Designing a minibinder against a bacterial CHRD domain-containing protein

Target sequence: MGCATVDKMTSSVTSTVRGDEKLTGAQEVPPVTTTATGSANIKVAADGAVSGGVTTAGVVSTMAHIHIGPAGQNGPVIVPLTKTGDNSYVVPAGAKLTPAQLAAYNMGSLYVNVHSNANKGGEIRAQLKP

Starting minibinder: GEDEDEDEDEDEDKRKLEKILKKLKNEKSKKKMNEIFGQIAYFFYKNGLGGEKFEGKYERLWKLTKKIKKAKNPKPLLKEFIKVAKKML

In silico complex, binder last:
């Protein structure tokens, strides 16, 4: 009859480290009325290396991209994402921001969006949080 | 008639930056300050101020934005930010 030593693996540390940005139509420019949603978990390293991806719901998507541009403005594509499923995109291996793009990321001027045939400029969008 | 594109573009760019920096100087909301930082970063990118010769100033600017986000009184840091941003023109 052994005494059980309770080895509790309780983590009381609730990490607030969140890379998940919520993509919505309201964040598009101009705003898009849609029930589609998405979640971005995109990481940018100090050297500009980019990884992670986007998941979607309620959209028949055609493409997804990281763009440079502040909230309220559109800007050019800087990283095309690779579609990995009906509702899934990933940042391609080797994606890396230039110094100017990394500065823009750190100042809140990159966004990700998801395009559809109905909304070729984008259906849902989120700014990337540094 | 044909316009003087290069001179007018430079004057327009200076005017645009000064307008953005005036908005930043008068802003009290940290959420709105962060949006304006993004506008400034994009302005520099569009105008070819994103090259390697400005890399040190870029680093100084975005590090200031991190400090501003945490500061109880961001006003001195905003002044420094505006000063550095003006020197990029």
């Amino acid at each position: 009859m052994g005494c059980a030593t309770v080895d509790k693996m309780t983590s009381s540390v609730t990490s607030t480290v969140r890379g998940d940005e919520k993509l919505t139509g309201a964040q598009e420019v101009p705003p898009v009325t849609t029930t589609a949603t998405g979640s971005a978990n995109i990481k940018v390293a100090a050297d500009g290396a980019v990884s992670g991806g986007v998941t979607t719901a309620g959209v028949v998507s055609t493409m997804a991209h990281i763009h440079i541009g502040p909230a309220g403005q559109n800007g050019p594509v800087i990283v095309p994402l690779t579609k990995t499923g009906d509702n899934s995109y990933v940042v391609p291996a080797g994606a890396k921001l230039t110094p100017a793009q990394l500065a823009a990321y750190n100042m809140g001027s990159l966004y990700v969006n998801v395009h559809s045939n109905a909304n070729k400029g984008g259906e849902i969008r989120a700014q990337l949080k540094p | 008639g044909e316009d003087e594109d290069e001179d007018e573009d430079e004057d327009e760019d200076k005017r645009k930056l000064e307008k953005i920096l005036k908005k930043l100087k008068n802003e009290k909301s940290k959420k709105k300050m962060n949006e304006i930082f993004g506008q400034i970063a994009y302005f520099f990118y569009k105008n070819g101020l994103g090259g390697e010769k400005f890399e040190g100033k870029y680093e100084r600017l975005w590090k200031l934005t991190k400090k501003i986000k945490k500061a109880k009184n961001p006003k001195p840091l905003l002044k420094e930010f505006i000063k550095v941003a003006k020197k990029m023109l």

All structures and all shifts in binding described here come from computation, not measurement.

Trial 1. What does Gln39→Arg, in the binder's second helix, do to the starting design, our first incumbent?

Result: The two perform about equally in silico. Arginine lies against Pro70 in a target loop, just as glutamine does. Either long side chain apparently supplies this contact, with no evident gain from a positive charge. Gln39 stays.

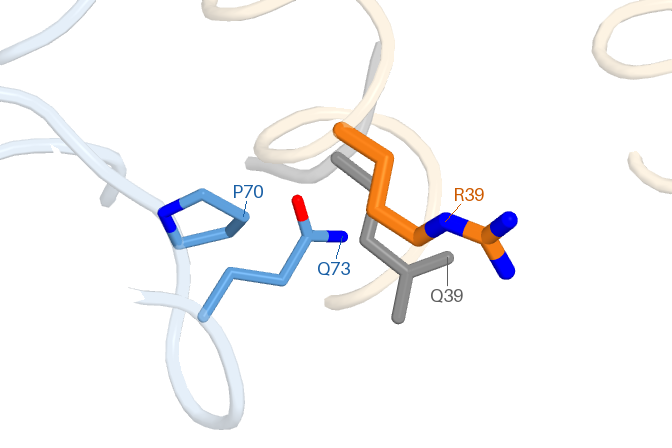
Gln39→Arg beside target Pro70 and Gln73, with the old side chain gray, the new one orange and target residues blue. These views use one predicted model apiece and draw its polar contacts as dashes; only those that persist from model to model count as bonds in the text.

Trial 2. How does Tyr45→Gln, further along that helix, fare?

Result: The variant is expected to be a much weaker binder and is dropped. Tyr45 rests against the target's Ile68, Ala100 and Gln101, and hydrogen-bonds to Gln101. With glutamine, no reliable complex is predicted. A flexible, polar side chain probably cannot replace a broad ring over the greasy strand residue Ile68.

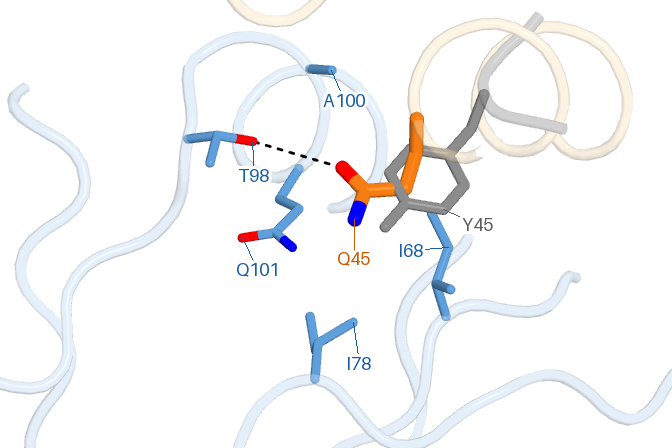
Tyr45→Gln near target Ile68, Ala100 and Gln101.

Trial 3. What happens with Asn34→Gln, Tyr45→Leu and Leu61→Lys together?

Result: The trio underperforms badly in silico, so the incumbent stands. Binder Asn34 and Leu61, on the second and third helices, only graze target Met107, and the variant has no dependable placement. Losing the ring at 45 is a plausible cause, though the new charge near methionine could also matter.

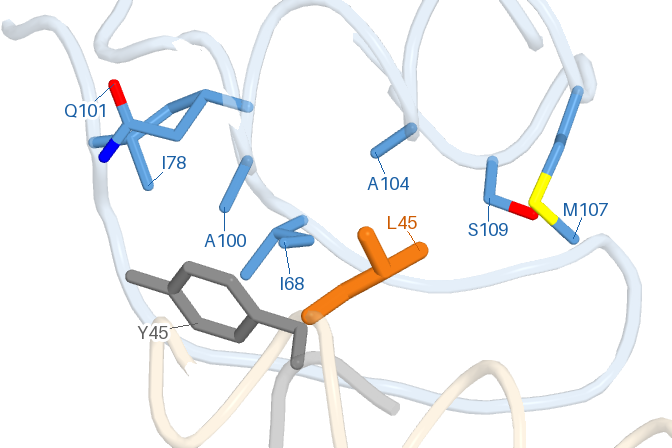
Tyr45→Leu near target Ile68, Ala100 and Gln101.

Trial 4. What is the effect of Tyr42→Trp in the binder's second helix?

Result: Expected binding is essentially unchanged. Tyr42 covers the target's Ile68, Gly69, Pro70 and Pro76 and hydrogen-bonds to the backbone of Asn74. Tryptophan keeps that packing, adds target Gly75 and bonds to Gln73 instead. This loop, rich in glycine and proline, seems to accept either flat ring. Tyrosine is retained.

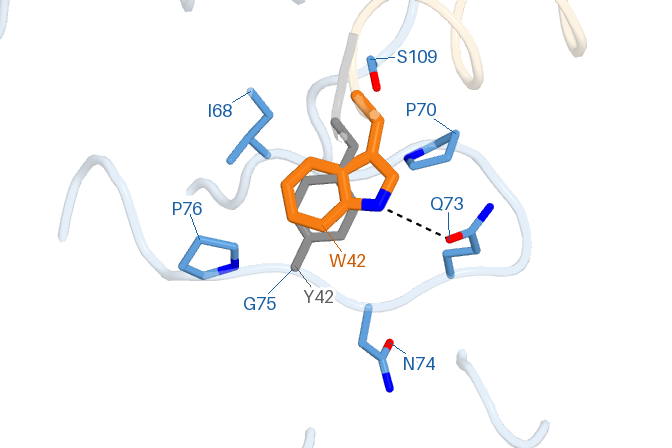
Tyr42→Trp among target Ile68, Pro70, Gln73 and Pro76.

Trial 5. How do Tyr45→Phe, Leu61→Phe and Lys66→His compare with the incumbent?

Result: Together they are expected to make a far weaker binder, and the set is discarded. Position 45 loses the hydroxyl available to target Gln101, position 61 gains bulk beside target Met107, and binder Lys66 has no consistent contact to lose. The variant cannot be placed with confidence, and no single change can be blamed.

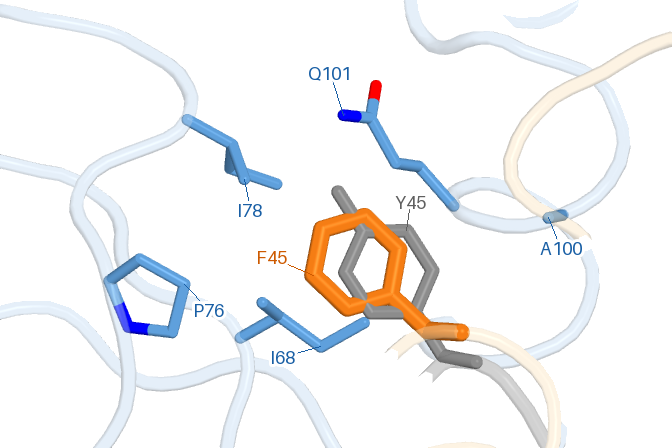
Tyr45→Phe near target Ile68, Pro76 and Gln101.

Trial 6. What comes of Gln39→Thr, Lys66→Glu and, in the binder's fourth helix, Phe81→Met?

Result: This design underperforms in silico and is set aside. The shorter Thr39 only brushes target Pro70 and Gln73, Met81 has a fainter contact with target Met107 than phenylalanine does, and position 66 still makes no lasting contact. Binder Ile40 and Leu61 now settle against Met107, apparently without making up for the thinner packing elsewhere.

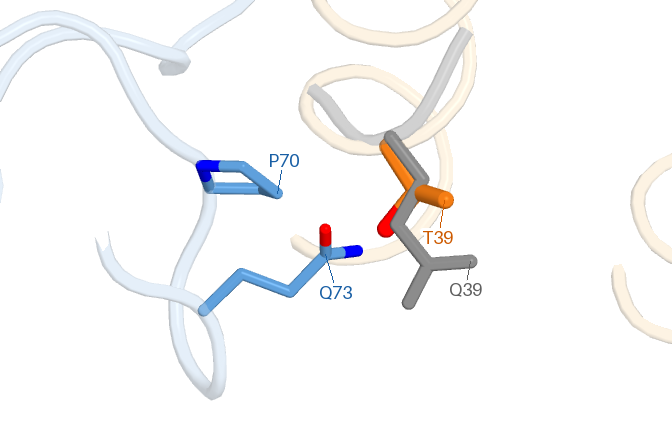
Gln39→Thr beside target Pro70 and Gln73.

Trial 7. How does the binder respond to Gly38→Thr, Ala41→Arg and Glu55→Leu?

Result: It underperforms by a wide margin in silico, and the incumbent remains. The backbone of binder Gly38 hydrogen-bonds to the backbone of target Met107 and to Ser109. Binder Ala41 nestles against target Ala104 and Met107, while Glu55 meets target Pro99. No convincing complex survives. Larger side chains at 38 and 41 may hold the second helix too far away.

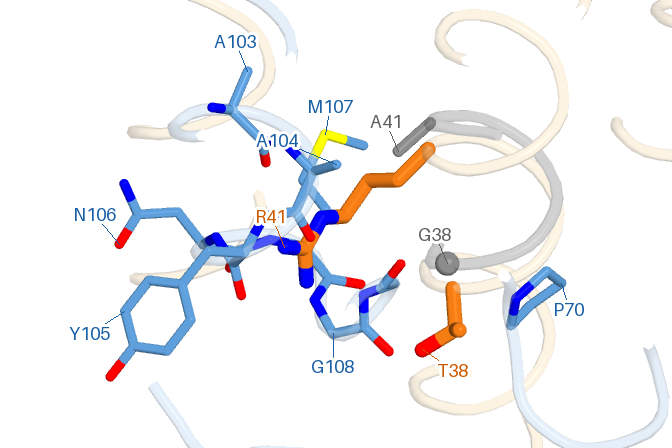
Ala41→Arg and Gly38→Thr overlaid on the incumbent's pose, near target Ala104, Met107 and Ser109.

Trial 8. What about Gly38→Trp, Tyr42→Asn and Gly50→Trp?

Result: A much weaker binder is expected, and nothing is kept. The variant's position on the target is uncertain. Tryptophan may crowd the backbone bonds at 38, while asparagine removes the ring over target Pro70. Gly50, in a binder loop, has only a glancing contact with target Ala100, but replacing it could strain that loop.

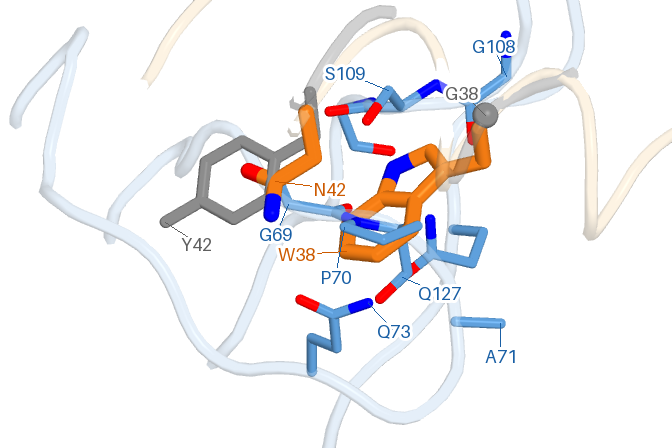
Tyr42→Asn and Gly38→Trp overlaid on the incumbent's pose, near target Pro70, Gln73 and Ser109.

Trial 9. Where do Phe37→Val, Ala41→Glu and Leu61→Ala leave the design?

Result: It heavily underperforms the incumbent in silico and is rejected. All these binder positions border target Met107, Leu61 only marginally. The changes trim hydrophobic side chains around the methionine and put an acid beside it. Either could account for the lack of a trustworthy complex.

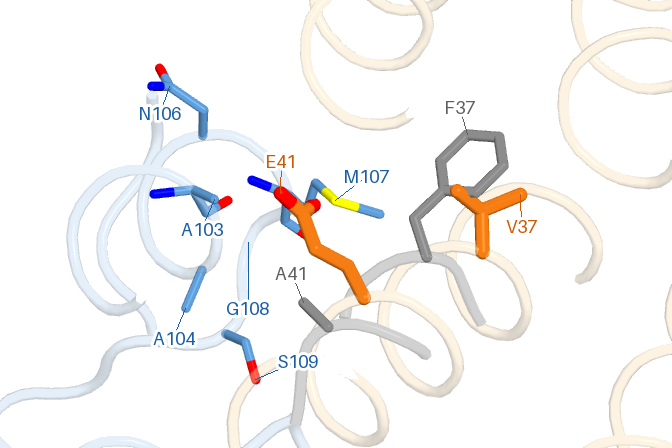
Ala41→Glu and Phe37→Val overlaid on the incumbent's pose, near target Ala104 and Met107.

Trial 10. What follows from Trp62→Gly in the binder's third helix?

Result: The variant is expected to be a weaker binder, so Trp62 stays. Tryptophan spans Ala103, Asn106 and Met107 on the target helix, whereas glycine hardly reaches Asn106 and Met107. Binder Ile40 picks up Met107, but Tyr45 loses its packing with target Gln101. The missing ring surface probably explains the decline, and glycine may also loosen the helix.

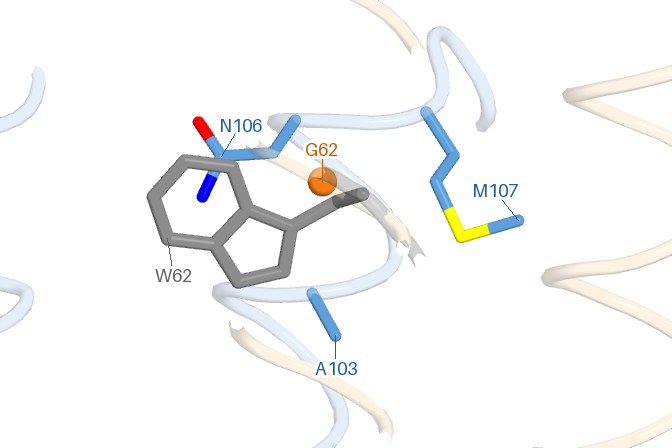
Trp62→Gly facing target Ala103, Asn106 and Met107.

Trial 11. How does the combination Asn34→Tyr, Gly38→Asp and Tyr45→Leu perform?

Result: It underperforms severely in silico and is not adopted. No binding arrangement is predicted with assurance. Aspartate brings bulk and charge to the close backbone approach at target Met107, and leucine again removes the ring from target Ile68. These effects cannot be separated from each other or from the larger side chain at 34.

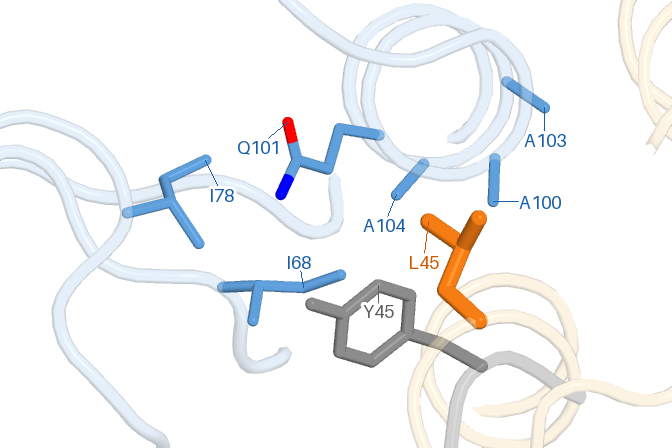
Tyr45→Leu overlaid on the incumbent's pose, near target Ile68, Ala100 and Ala104.

Trial 12. What do Gln39→Glu, Ala41→Asn and Tyr42→Arg do together?

Result: The incumbent holds, as the variant is expected to be a far weaker binder. Polar or charged groups replace the methyl facing target Ala104 and the ring facing Ile68 and Pro70, and a credible complex no longer emerges. Such nonpolar surfaces would offer little compensation for stripping water from these groups.

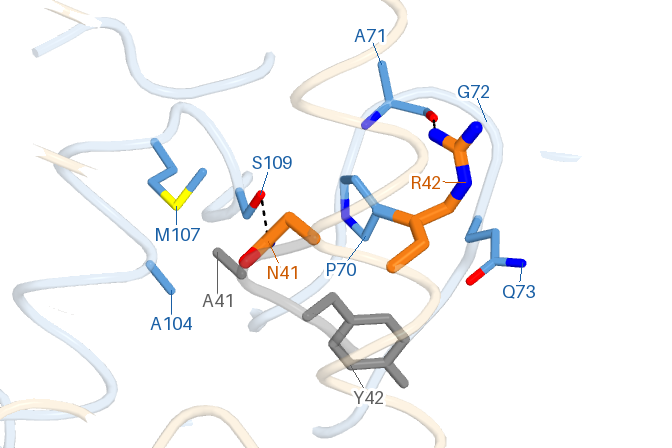
Tyr42→Arg and Ala41→Asn near target Pro70, Gln73, Ala104 and Met107.

Trial 13. How do Gln39→Met, Ala41→Lys and Glu55→Ile fare?

Result: In silico, they underperform sharply and are abandoned. The model cannot seat this variant reliably. Methionine and isoleucine are chemically reasonable neighbors for target Pro70 and Pro99, so suspicion falls on the long lysine facing target Ala104 and Met107, although its effect is not isolated.

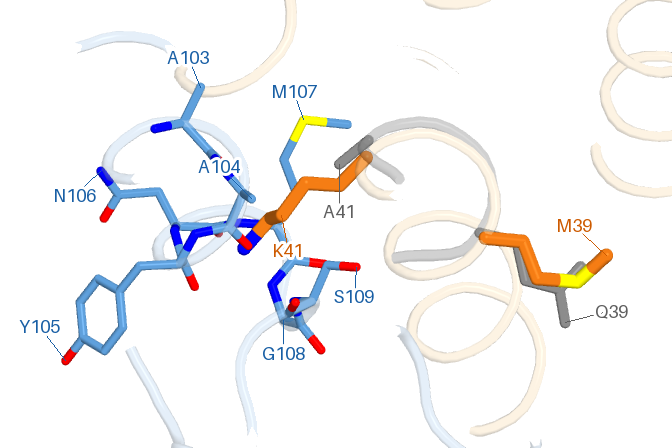
Ala41→Lys and Gln39→Met overlaid on the incumbent's pose, near target Ala104, Met107 and Ser109.

Trial 14. What is the effect of Gly38→Ala?

Result: The variant outperforms the incumbent in silico and takes its place. Alanine keeps the backbone hydrogen bonds to target Met107 and Ser109 and adds packing against Pro70, Gly108 and Ser109. Its methyl probably fills a small gap without pushing the chains apart, and alanine also favors a helix more than glycine does.

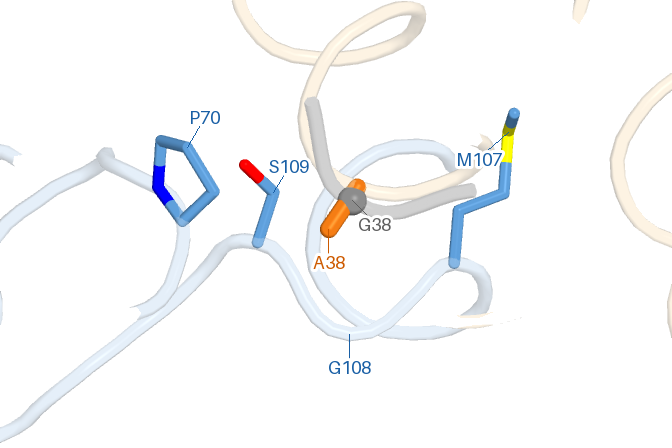
Gly38→Ala among target Pro70, Met107, Gly108 and Ser109.

Trial 15. With Ala38 now in place, what comes of Ala38→Phe, Tyr42→Leu and Tyr45→Gln?

Result: This is expected to be a much weaker binder, and the incumbent is unchanged. In that incumbent, Tyr42 covers target Ile68, Gly69, Pro70 and Gly75, and Tyr45 leans on Ile68, neither showing its earlier hydrogen bond. The variant removes both rings, probably overfills the space at 38 and yields no dependable complex. Gln45 alone was already enough for a large predicted loss in trial 2.

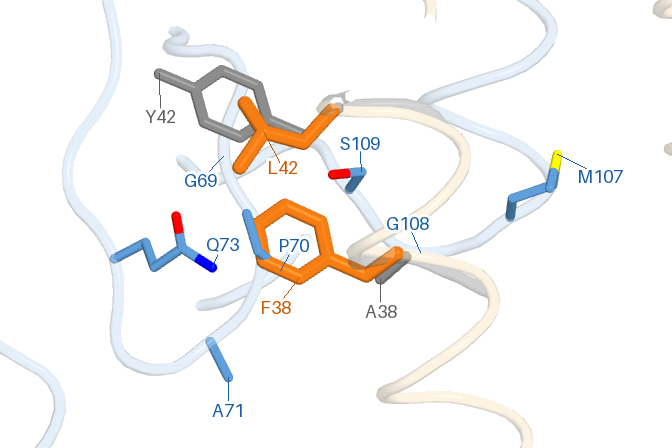
Ala38→Phe and Tyr42→Leu overlaid on the incumbent's pose, near target Pro70, Gly108 and Ser109.

Trial 16. What does Ala41→Tyr do by itself?

Result: It underperforms drastically in silico, so Ala41 remains. The snug fit against target Ala104 and Met107 gives way to an uncertain placement. Arginine, glutamate, asparagine and lysine here also accompanied large predicted losses, and this single change suggests a shared reason: too little room for a bigger side chain.

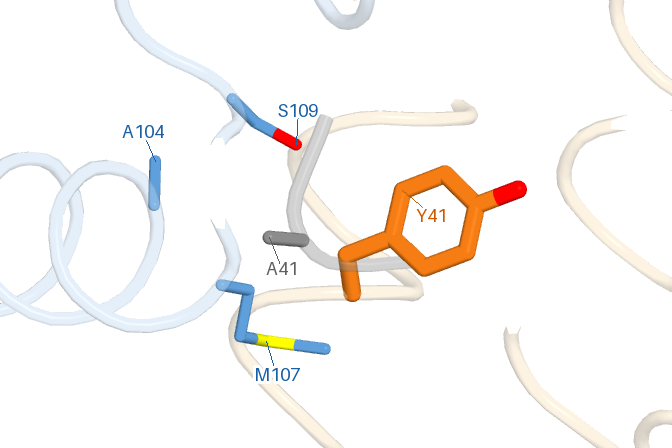
Ala41→Tyr near target Ala104, Met107 and Ser109.

Trial 17. How does Tyr42→Val compare with the incumbent?

Result: Far weaker binding is expected, and tyrosine stays. Valine is hydrophobic but short and branched, and the variant has no well-supported position on the target. It probably cannot cover the stretch from target Ile68 to Gly75 as a ring does, which also fits the tolerance of tryptophan here.

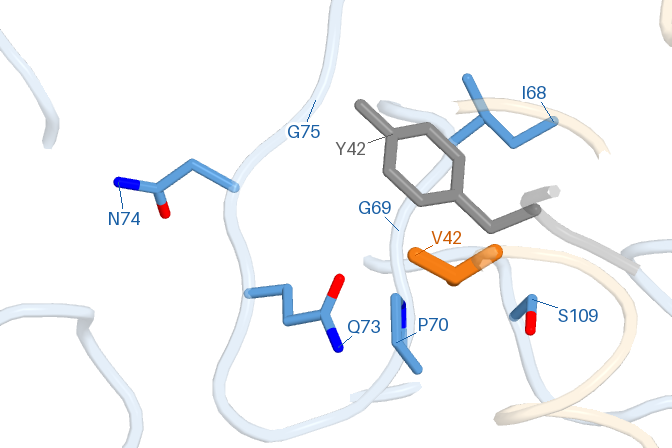
Tyr42→Val near target Ile68, Gly69, Pro70 and Gly75.

Trial 18. What happens with Tyr42→Phe, Tyr45→Phe and, in the binder's third helix, Tyr58→Trp?

Result: The variant is expected to be a stronger binder and becomes the incumbent. Phe42 keeps tyrosine's packing and adds target Gln73, Phe45 extends from target Ile68 to Pro76, and Trp58 holds target Ala100 and Ala103 while reaching Met107. Broader aromatic coverage is a likely reason, though no change can be credited alone. The hydroxyls at 42 and 45 appear dispensable here, so the loss in trial 5 may have come from the changes accompanying Phe45.

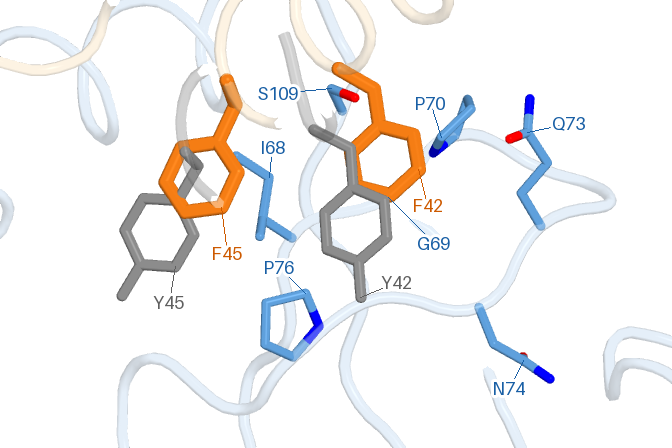
Tyr42→Phe and Tyr45→Phe among target Ile68, Pro70, Gln73 and Pro76.

The best design overall carries Gly38→Ala, Tyr42→Phe, Tyr45→Phe and Tyr58→Trp. It far outperforms the starting design in silico, and its interface is predicted with confidence.

Final minibinder: GEDEDEDEDEDEDKRKLEKILKKLKNEKSKKKMNEIFAQIAFFFFKNGLGGEKFEGKWERLWKLTKKIKKAKNPKPLLKEFIKVAKKML

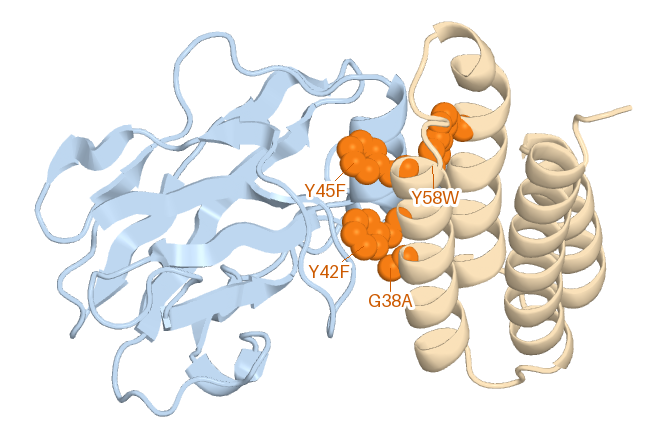
The whole final complex, with the target pale blue, the binder pale orange and side chains that differ from the start as orange spheres.

For this target, the predictions favor a binder with small residues where its second helix comes closest and aromatic rings around them. Alanine suits binder position 38, preserving backbone bonds to target Met107 and Ser109, and position 41, against target Ala104 and Met107. Positions 42 and 45 call for rings over target Ile68 and the adjoining loop, with phenylalanine at both in the best design.

The target helix is covered by binder Trp58 and Trp62, which join Phe37, Thr65 and Phe81 around target Met107. Binder Gln39 and Glu55 meet target Pro70 and Pro99, and position 39 accepts arginine equally well. The predictions argue against anything larger than alanine at 41, nonaromatic residues at 42 or 45, and stripping the ring from 62. Side chains larger than alanine at 38 also look unfavorable, although they appear only alongside other changes.